# Exploring a minibinder interface with replication factor A protein 3

The target is replication factor A protein 3 from Prymnesiales, a subunit of the eukaryotic complex that binds single-stranded DNA. The sequence used here may cover just one domain.

Target sequence: MSLPTARITAQHLQTGQFNGRLVRAVGKLVNEDGNIATLQLAGEGPTASIHCPGGTSEFSGMSGKGYYEIVGTLNHDGTIAQMQTVFMGENFDLNMYAEMVTLTHQFPDLF

Starting binder, 63 residues: SEEEEVLEEAIKLAENGDRAKLKELFSKASKKELAKYYIKLIDMNLNYELIFEVIHEVMKSKR

This is the structural model for those sequences.
């Protein structure tokens, strides 16, 4: 049985309460270079750096276009160590995602 | 499950472009249920733009 992952927004990342945990985050790809992808996560906050040990070739050509879900470990410095990536398309509604994820955190005992 | 049955119906309605029936279907659900449906669709990697639009519309109309 896999460990449950926490769905987070940029605001949750900034609180530190999910540091060290396996997380899911969705964002728009801003840039990729070498083994680092930079995403603007759903919600308001700074961009997140995704450390990709296998490289960033899956993001090729998608800077400023593609939306991605990242599954990985949230480091205490606010970076995410990538384990999985899911392409979410080029027309993903980050605001809706942030609203829905925030709502799920308000009712964790009912999910 | 009931969740799966609702989502299966929603997918059929979306494939037919039936916004009115999608809105009727989701209007029966609570905010919490709608959030669960939304998250489930994300987990299934299902990109039904019409379903997301209607869920969002219905969410905004609920108190």
């Amino acid at each position: 049985m896999s460990l449950p992952t926490a769905r987070i927004t940029a605001q949750h990342l900034q609180t530190g309460q999910f540091n060290g945990r396996l997380v899911r985050a969705v964002g728009k790809l801003v840039n990729e270079d070498g083994n680092i992808a930079t995403l603007q996560l759903a919600g308001e906050g700074p961009t997140a750096s995704i450390h990709c040990p296998g490289g960033t070739s899956e993001f090729s050509g998608m800077s400023g276009k593609g939306y991605y879900e990242i599954v990985g470990t949230l480091n205490h410095d606010g970076t995410i160590a990538q384990m999985q990536t899911v392409f979410m398309g080029e027309n993903f509604d980050l605001n809706m995602y942030a609203e829905m994820v925030t709502l799920t955190h308000q009712f964790p005992d009912l999910f | 499950s009931e969740e799966e049955e609702v989502l299966e119906e929603a997918i059929k309605l979306a494939e037919n472009g039936d916004r009115a029936k999608l809105k009727e279907l989701f209007s029966k659900a609570s905010k919490k249920e709608l959030a669960k449906y939304y998250i489930k669709l994300i987990d299934m990697n299902l990109n039904y733009e019409l379903i997301f639009e209607v869920i969002h519309e219905v969410m905004k109309s609920k108190r």

The site includes a helical stretch of the target from M96 to T104, the loop residues R7, N91, F92, F107, L110 and F111, and the strand residues R24, E69 and V86 to M88. The binder faces it with helices 3 and 4.

All structures here are predicted, and each outcome comes from comparing these models, not from measurement. Every round mutates the incumbent, the best design up to that point, and is judged against it.

## The middle of helix 3

The first round makes I39F, replacing a binder isoleucine that touches only target R7. Predicted affinity rises sharply, and the mutant becomes the incumbent. F39 keeps R7 and reaches target Y97, M100, V101 and T104, while binder D43 adds a salt bridge to target R24. The ring probably fills a largely nonpolar space that isoleucine leaves open.

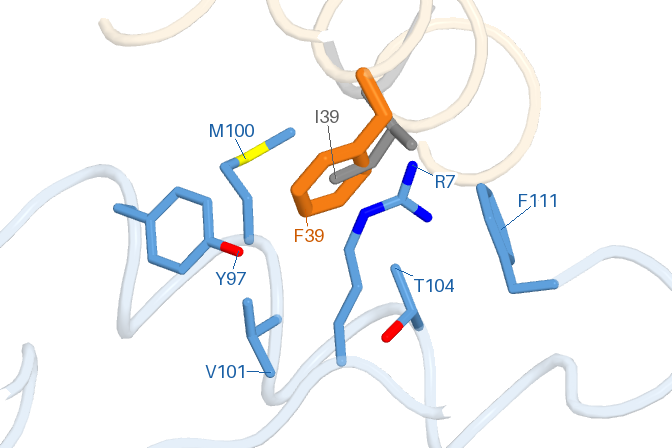
I39F is shown with target R7, Y97, M100, V101, T104 and F111, with the old side chain gray, the new one orange and the target blue. The close-ups each come from a single predicted structure, whose polar contacts are dashed; the text goes by what most predictions agree on, which may be fewer bonds.

## Helix 4 and the C-terminus

Round 2 tries R63Q at the binder's last residue, which has no lasting contact with the target. Predicted affinity holds about level, so the incumbent stays. Glutamine finds no partner either, as expected away from the interface.

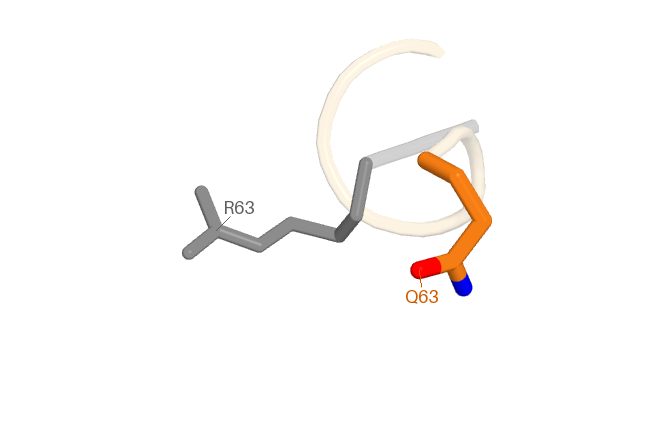
R63Q has no target residue near enough to draw.

In round 3, F52Y alters a helix 4 ring that only grazes target M96. The mutation is predicted to diminish binding and is dropped. Tyrosine grazes M96 too, so the contacts do not explain the loss.

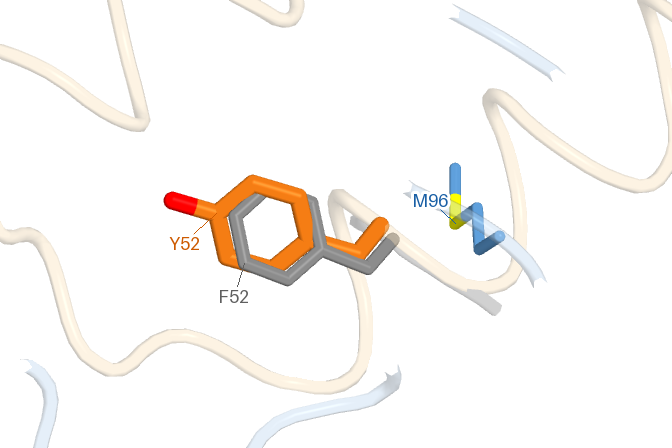
F52Y is shown beside target M96.

## Along the face of helix 3

Round 4 introduces A35L, where the binder's alanine touches target F111. This is predicted to boost binding, and L35 joins F39 in the incumbent. Leucine lies against target M100, L103, T104, F107 and L110, and binder N47 gains a hydrogen bond to the backbone of target N91. The larger side chain likely covers hydrophobic surface beyond alanine's reach.

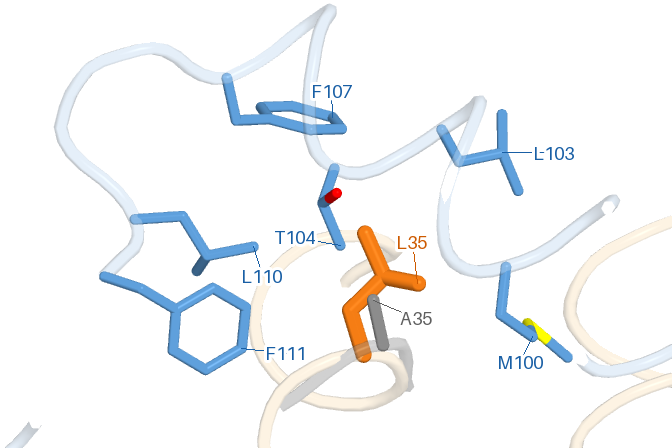
A35L is shown with target M100, L103, T104, F107, L110 and F111.

Y38F, in round 5, takes the hydroxyl off a binder tyrosine resting against target M96, Y97 and M100. Predicted affinity falls, and Y38 stays. Phenylalanine keeps the same neighbors, though the salt bridge from D43 to target R24 disappears. The hydroxyl may matter, but no hydrogen bond is seen that would explain why.

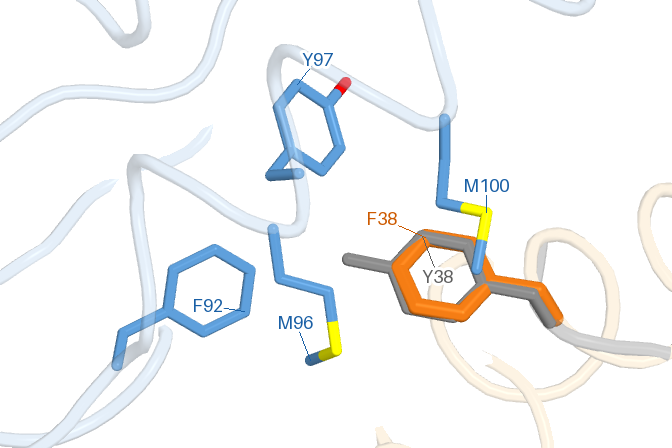
Y38F is shown with target F92, M96, Y97 and M100.

Round 6 adds a hydroxyl with F39Y, on a ring now touching target R7, Y97, M100, V101, T104 and F111. Predicted binding weakens, so F39 remains. Tyrosine hydrogen-bonds to T104 and the M100 backbone but loses Y97, V101 and F111, and D43 again parts from R24. Accommodating a polar tip in this greasy space may cost more than the new bonds return.

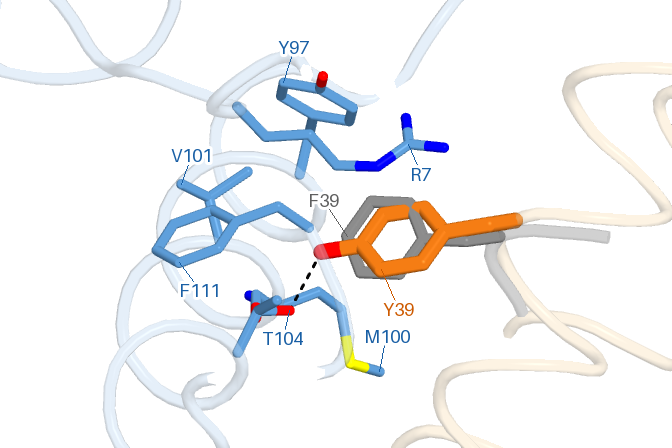
F39Y is shown with target R7, Y97, M100, V101, T104 and F111.

Next, round 7 makes I42L at a binder residue that leans on target F92. Predicted affinity drops, and the mutation is discarded. Leucine keeps F92 and adds Y97, but binder N45 and N47 lose their hydrogen bonds to the backbones of target F87 and N91. The different branching may displace the binder's adjoining loop.

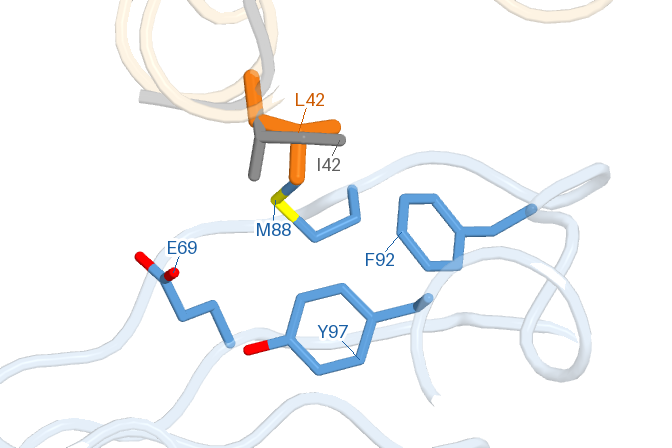
I42L is shown with target E69, M88, F92 and Y97.

Round 8 combines K31I+N47P. Binder K31 brushes target F107, and N47 makes the backbone hydrogen bond to target N91. Predicted affinity is essentially unchanged, and neither mutation is kept. I31 still only brushes F107, while P47 has no persistent contact. The N47 bond looks dispensable, though offsetting effects cannot be excluded.

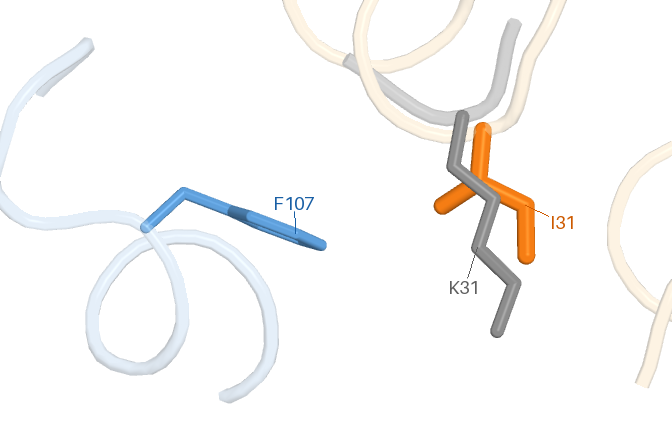
K31I, from K31I+N47P, is shown near target F107.

In round 9, F39V removes the ring lying among target R7, Y97, M100, V101, T104 and F111. Predicted binding stays about the same, and the incumbent keeps F39. Valine touches only F111, a loss of contact that makes the outcome hard to explain. Perhaps L35, absent in round 1, makes the ring less necessary, helped by the contacts that L35 and K36 now gain with F111. D43 loses R24 here too, so that bridge alone is unlikely to explain rounds 5 and 6.

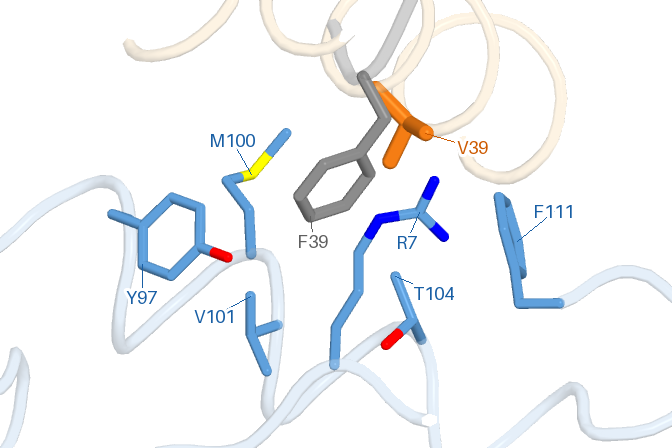
F39V is shown with target R7, Y97, M100, V101, T104 and F111.

Round 10 tests Y38N, putting a small amide in place of the ring that meets target M96, Y97 and M100. The change is predicted to diminish binding and is set aside. Asparagine retains only M100, which suggests that polarity alone cannot substitute for tyrosine's reach.

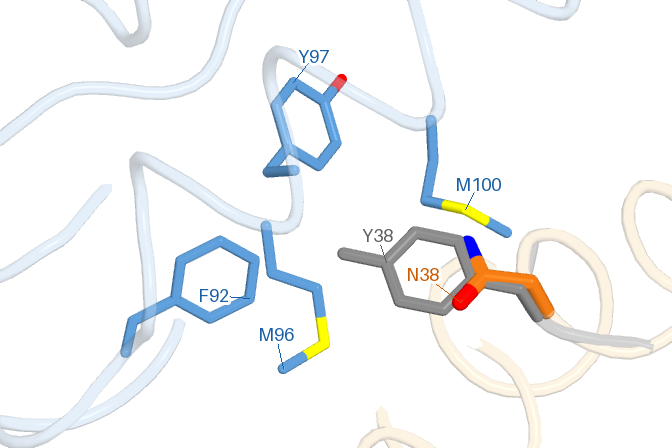
Y38N is shown with target F92, M96, Y97 and M100.

## Where helices 3 and 4 meet the target

Round 11 makes I55V, shortening a helix 4 residue in glancing contact with target M100. Predicted affinity falls, and I55 stays. Valine touches target M96, while binder H56 loses M100 and N47 loses its hydrogen bond. The smaller side chain may shift how helix 4 sits, though the contacts give no firm explanation.

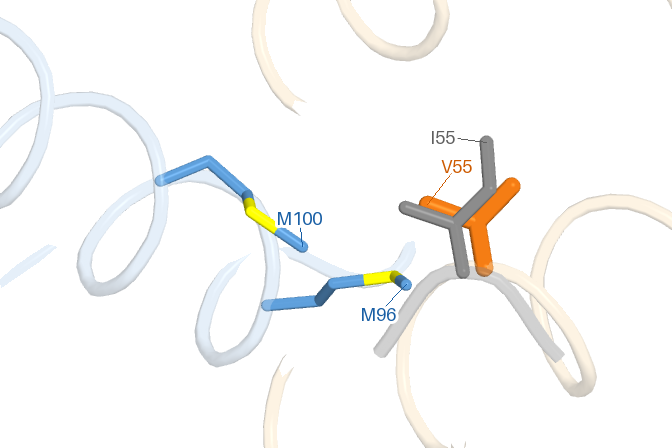
I55V is shown with target M96 and M100.

K32R+Y38F follows in round 12. Binder K32 lies against target F107 and L110 and forms a salt bridge with D109, while Y38 meets target M96, Y97 and M100. Predicted affinity declines, and the pair is rejected. Both new residues preserve those contacts. Since Y38F was unfavorable alone, it is the likelier cause, and arginine offers no evident rescue.

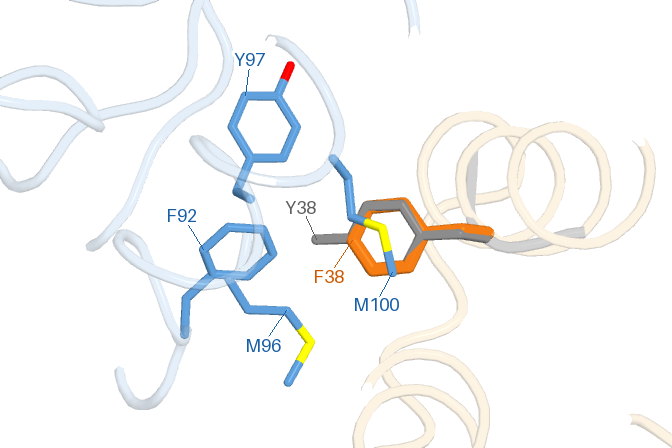
Y38F, from K32R+Y38F, is shown with target F92, M96, Y97 and M100.

Round 13 pairs K32P+M59V, changing the lysine that contacts target F107, L110 and D109 and a methionine resting on target L103. Predicted affinity rises, and both mutations enter the incumbent. Proline keeps F107 and L110 without the salt bridge, and valine only skims L103. Binder K31 gains target F107, and L35 and K36 gain F111 but give up L110, while F39 loses F111. Proline may steady the early part of helix 3, but neither mutation is tested alone, so neither can take the credit.

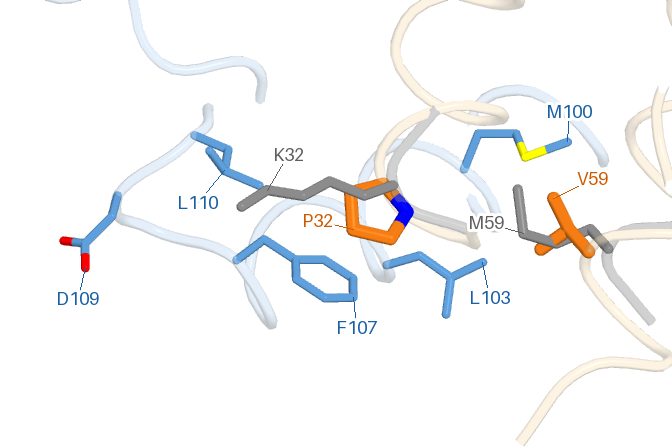
K32P+M59V is shown with target M100, L103, F107, D109 and L110.

In round 14, H56Y replaces a binder histidine that touches target M96 and M100 and hydrogen-bonds to E99. Predicted binding hardly moves, and H56 is retained. Tyrosine keeps M96 and the hydrogen bond, and lies against E99 in place of M100. Either polar ring seems able to serve.

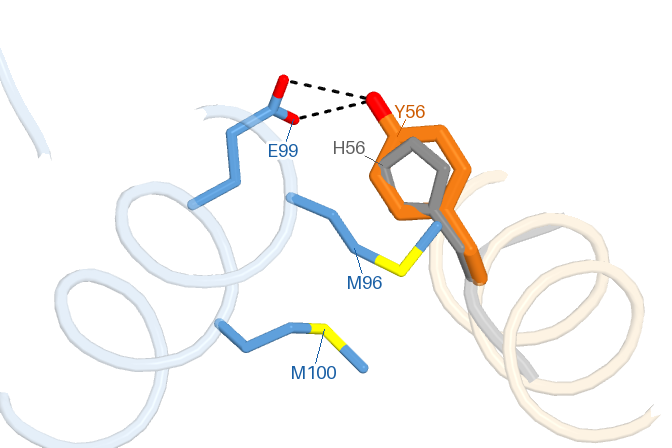
H56Y is shown with target M96, E99 and M100.

Round 15 reverses a charge with E53R, at a binder position that scarcely reaches target M96. Predicted affinity stays level, leaving the incumbent in place. Arginine is just as peripheral and finds no charged partner on the target.

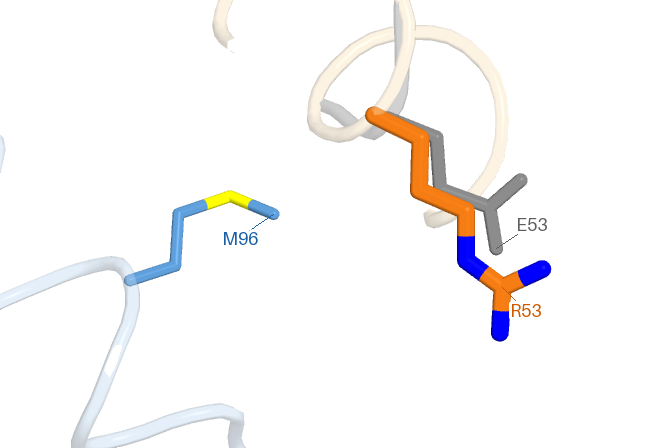
E53R is shown near target M96.

Round 16 tries Y38I on the tyrosine that spans target M96, Y97 and M100. The mutation is predicted to diminish binding and is not kept. Isoleucine holds M96 and M100 but loses Y97. Taken with phenylalanine and asparagine, this suggests that the position benefits from tyrosine's ring and hydroxyl together.

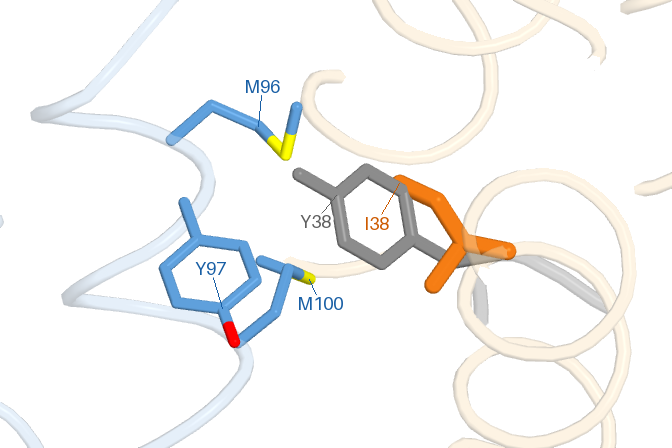
Y38I is shown with target M96, Y97 and M100.

## The interface as a whole

The best design comes from round 13 and carries K32P+L35 and F39 alongside V59, making its full set of mutations K32P+A35L+I39F+M59V. Its predicted affinity is far above that of the starting binder, and its interface is modelled with confidence.

Final sequence: SEEEEVLEEAIKLAENGDRAKLKELFSKASKPELLKYYFKLIDMNLNYELIFEVIHEVVKSKR

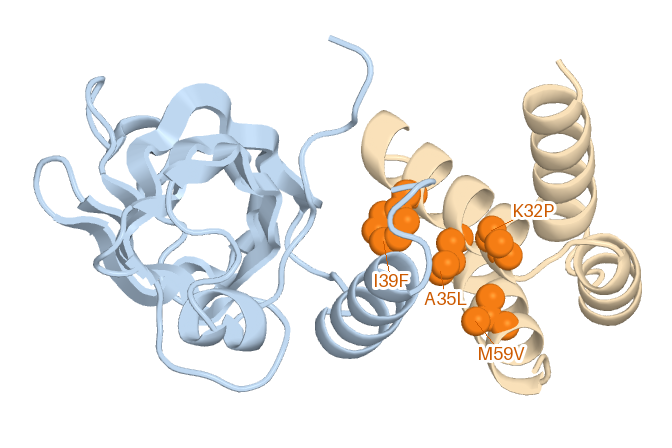
The final complex has the target in pale blue, the binder in pale orange and the side chains that differ from the start as orange spheres.

The predictions favor a binder whose helix 3 covers the target's hydrophobic surface from F92 to F111. They prefer leucine to alanine at binder position 35, against target M100, L103, T104 and F107. Position 38 needs tyrosine over every alternative tried, lying against target M96, Y97 and M100. Position 39 suits a nonpolar side chain, with phenylalanine giving the largest predicted gain, although valine does about as well once L35 is present. I42 beside target F92 is worth keeping, and P32 and V59 are favored as a pair.

Around this core, binder D43 pairs with target R7 and R24, N45 and N47 bond to the target backbone, and a polar ring at 56 reaches target E99, though none of these links is shown to be essential. Positions 53 and 63 tolerate the changes tried. The predictions argue against adding a hydroxyl at 39 or 52, replacing Y38, switching I42 to leucine and shortening I55.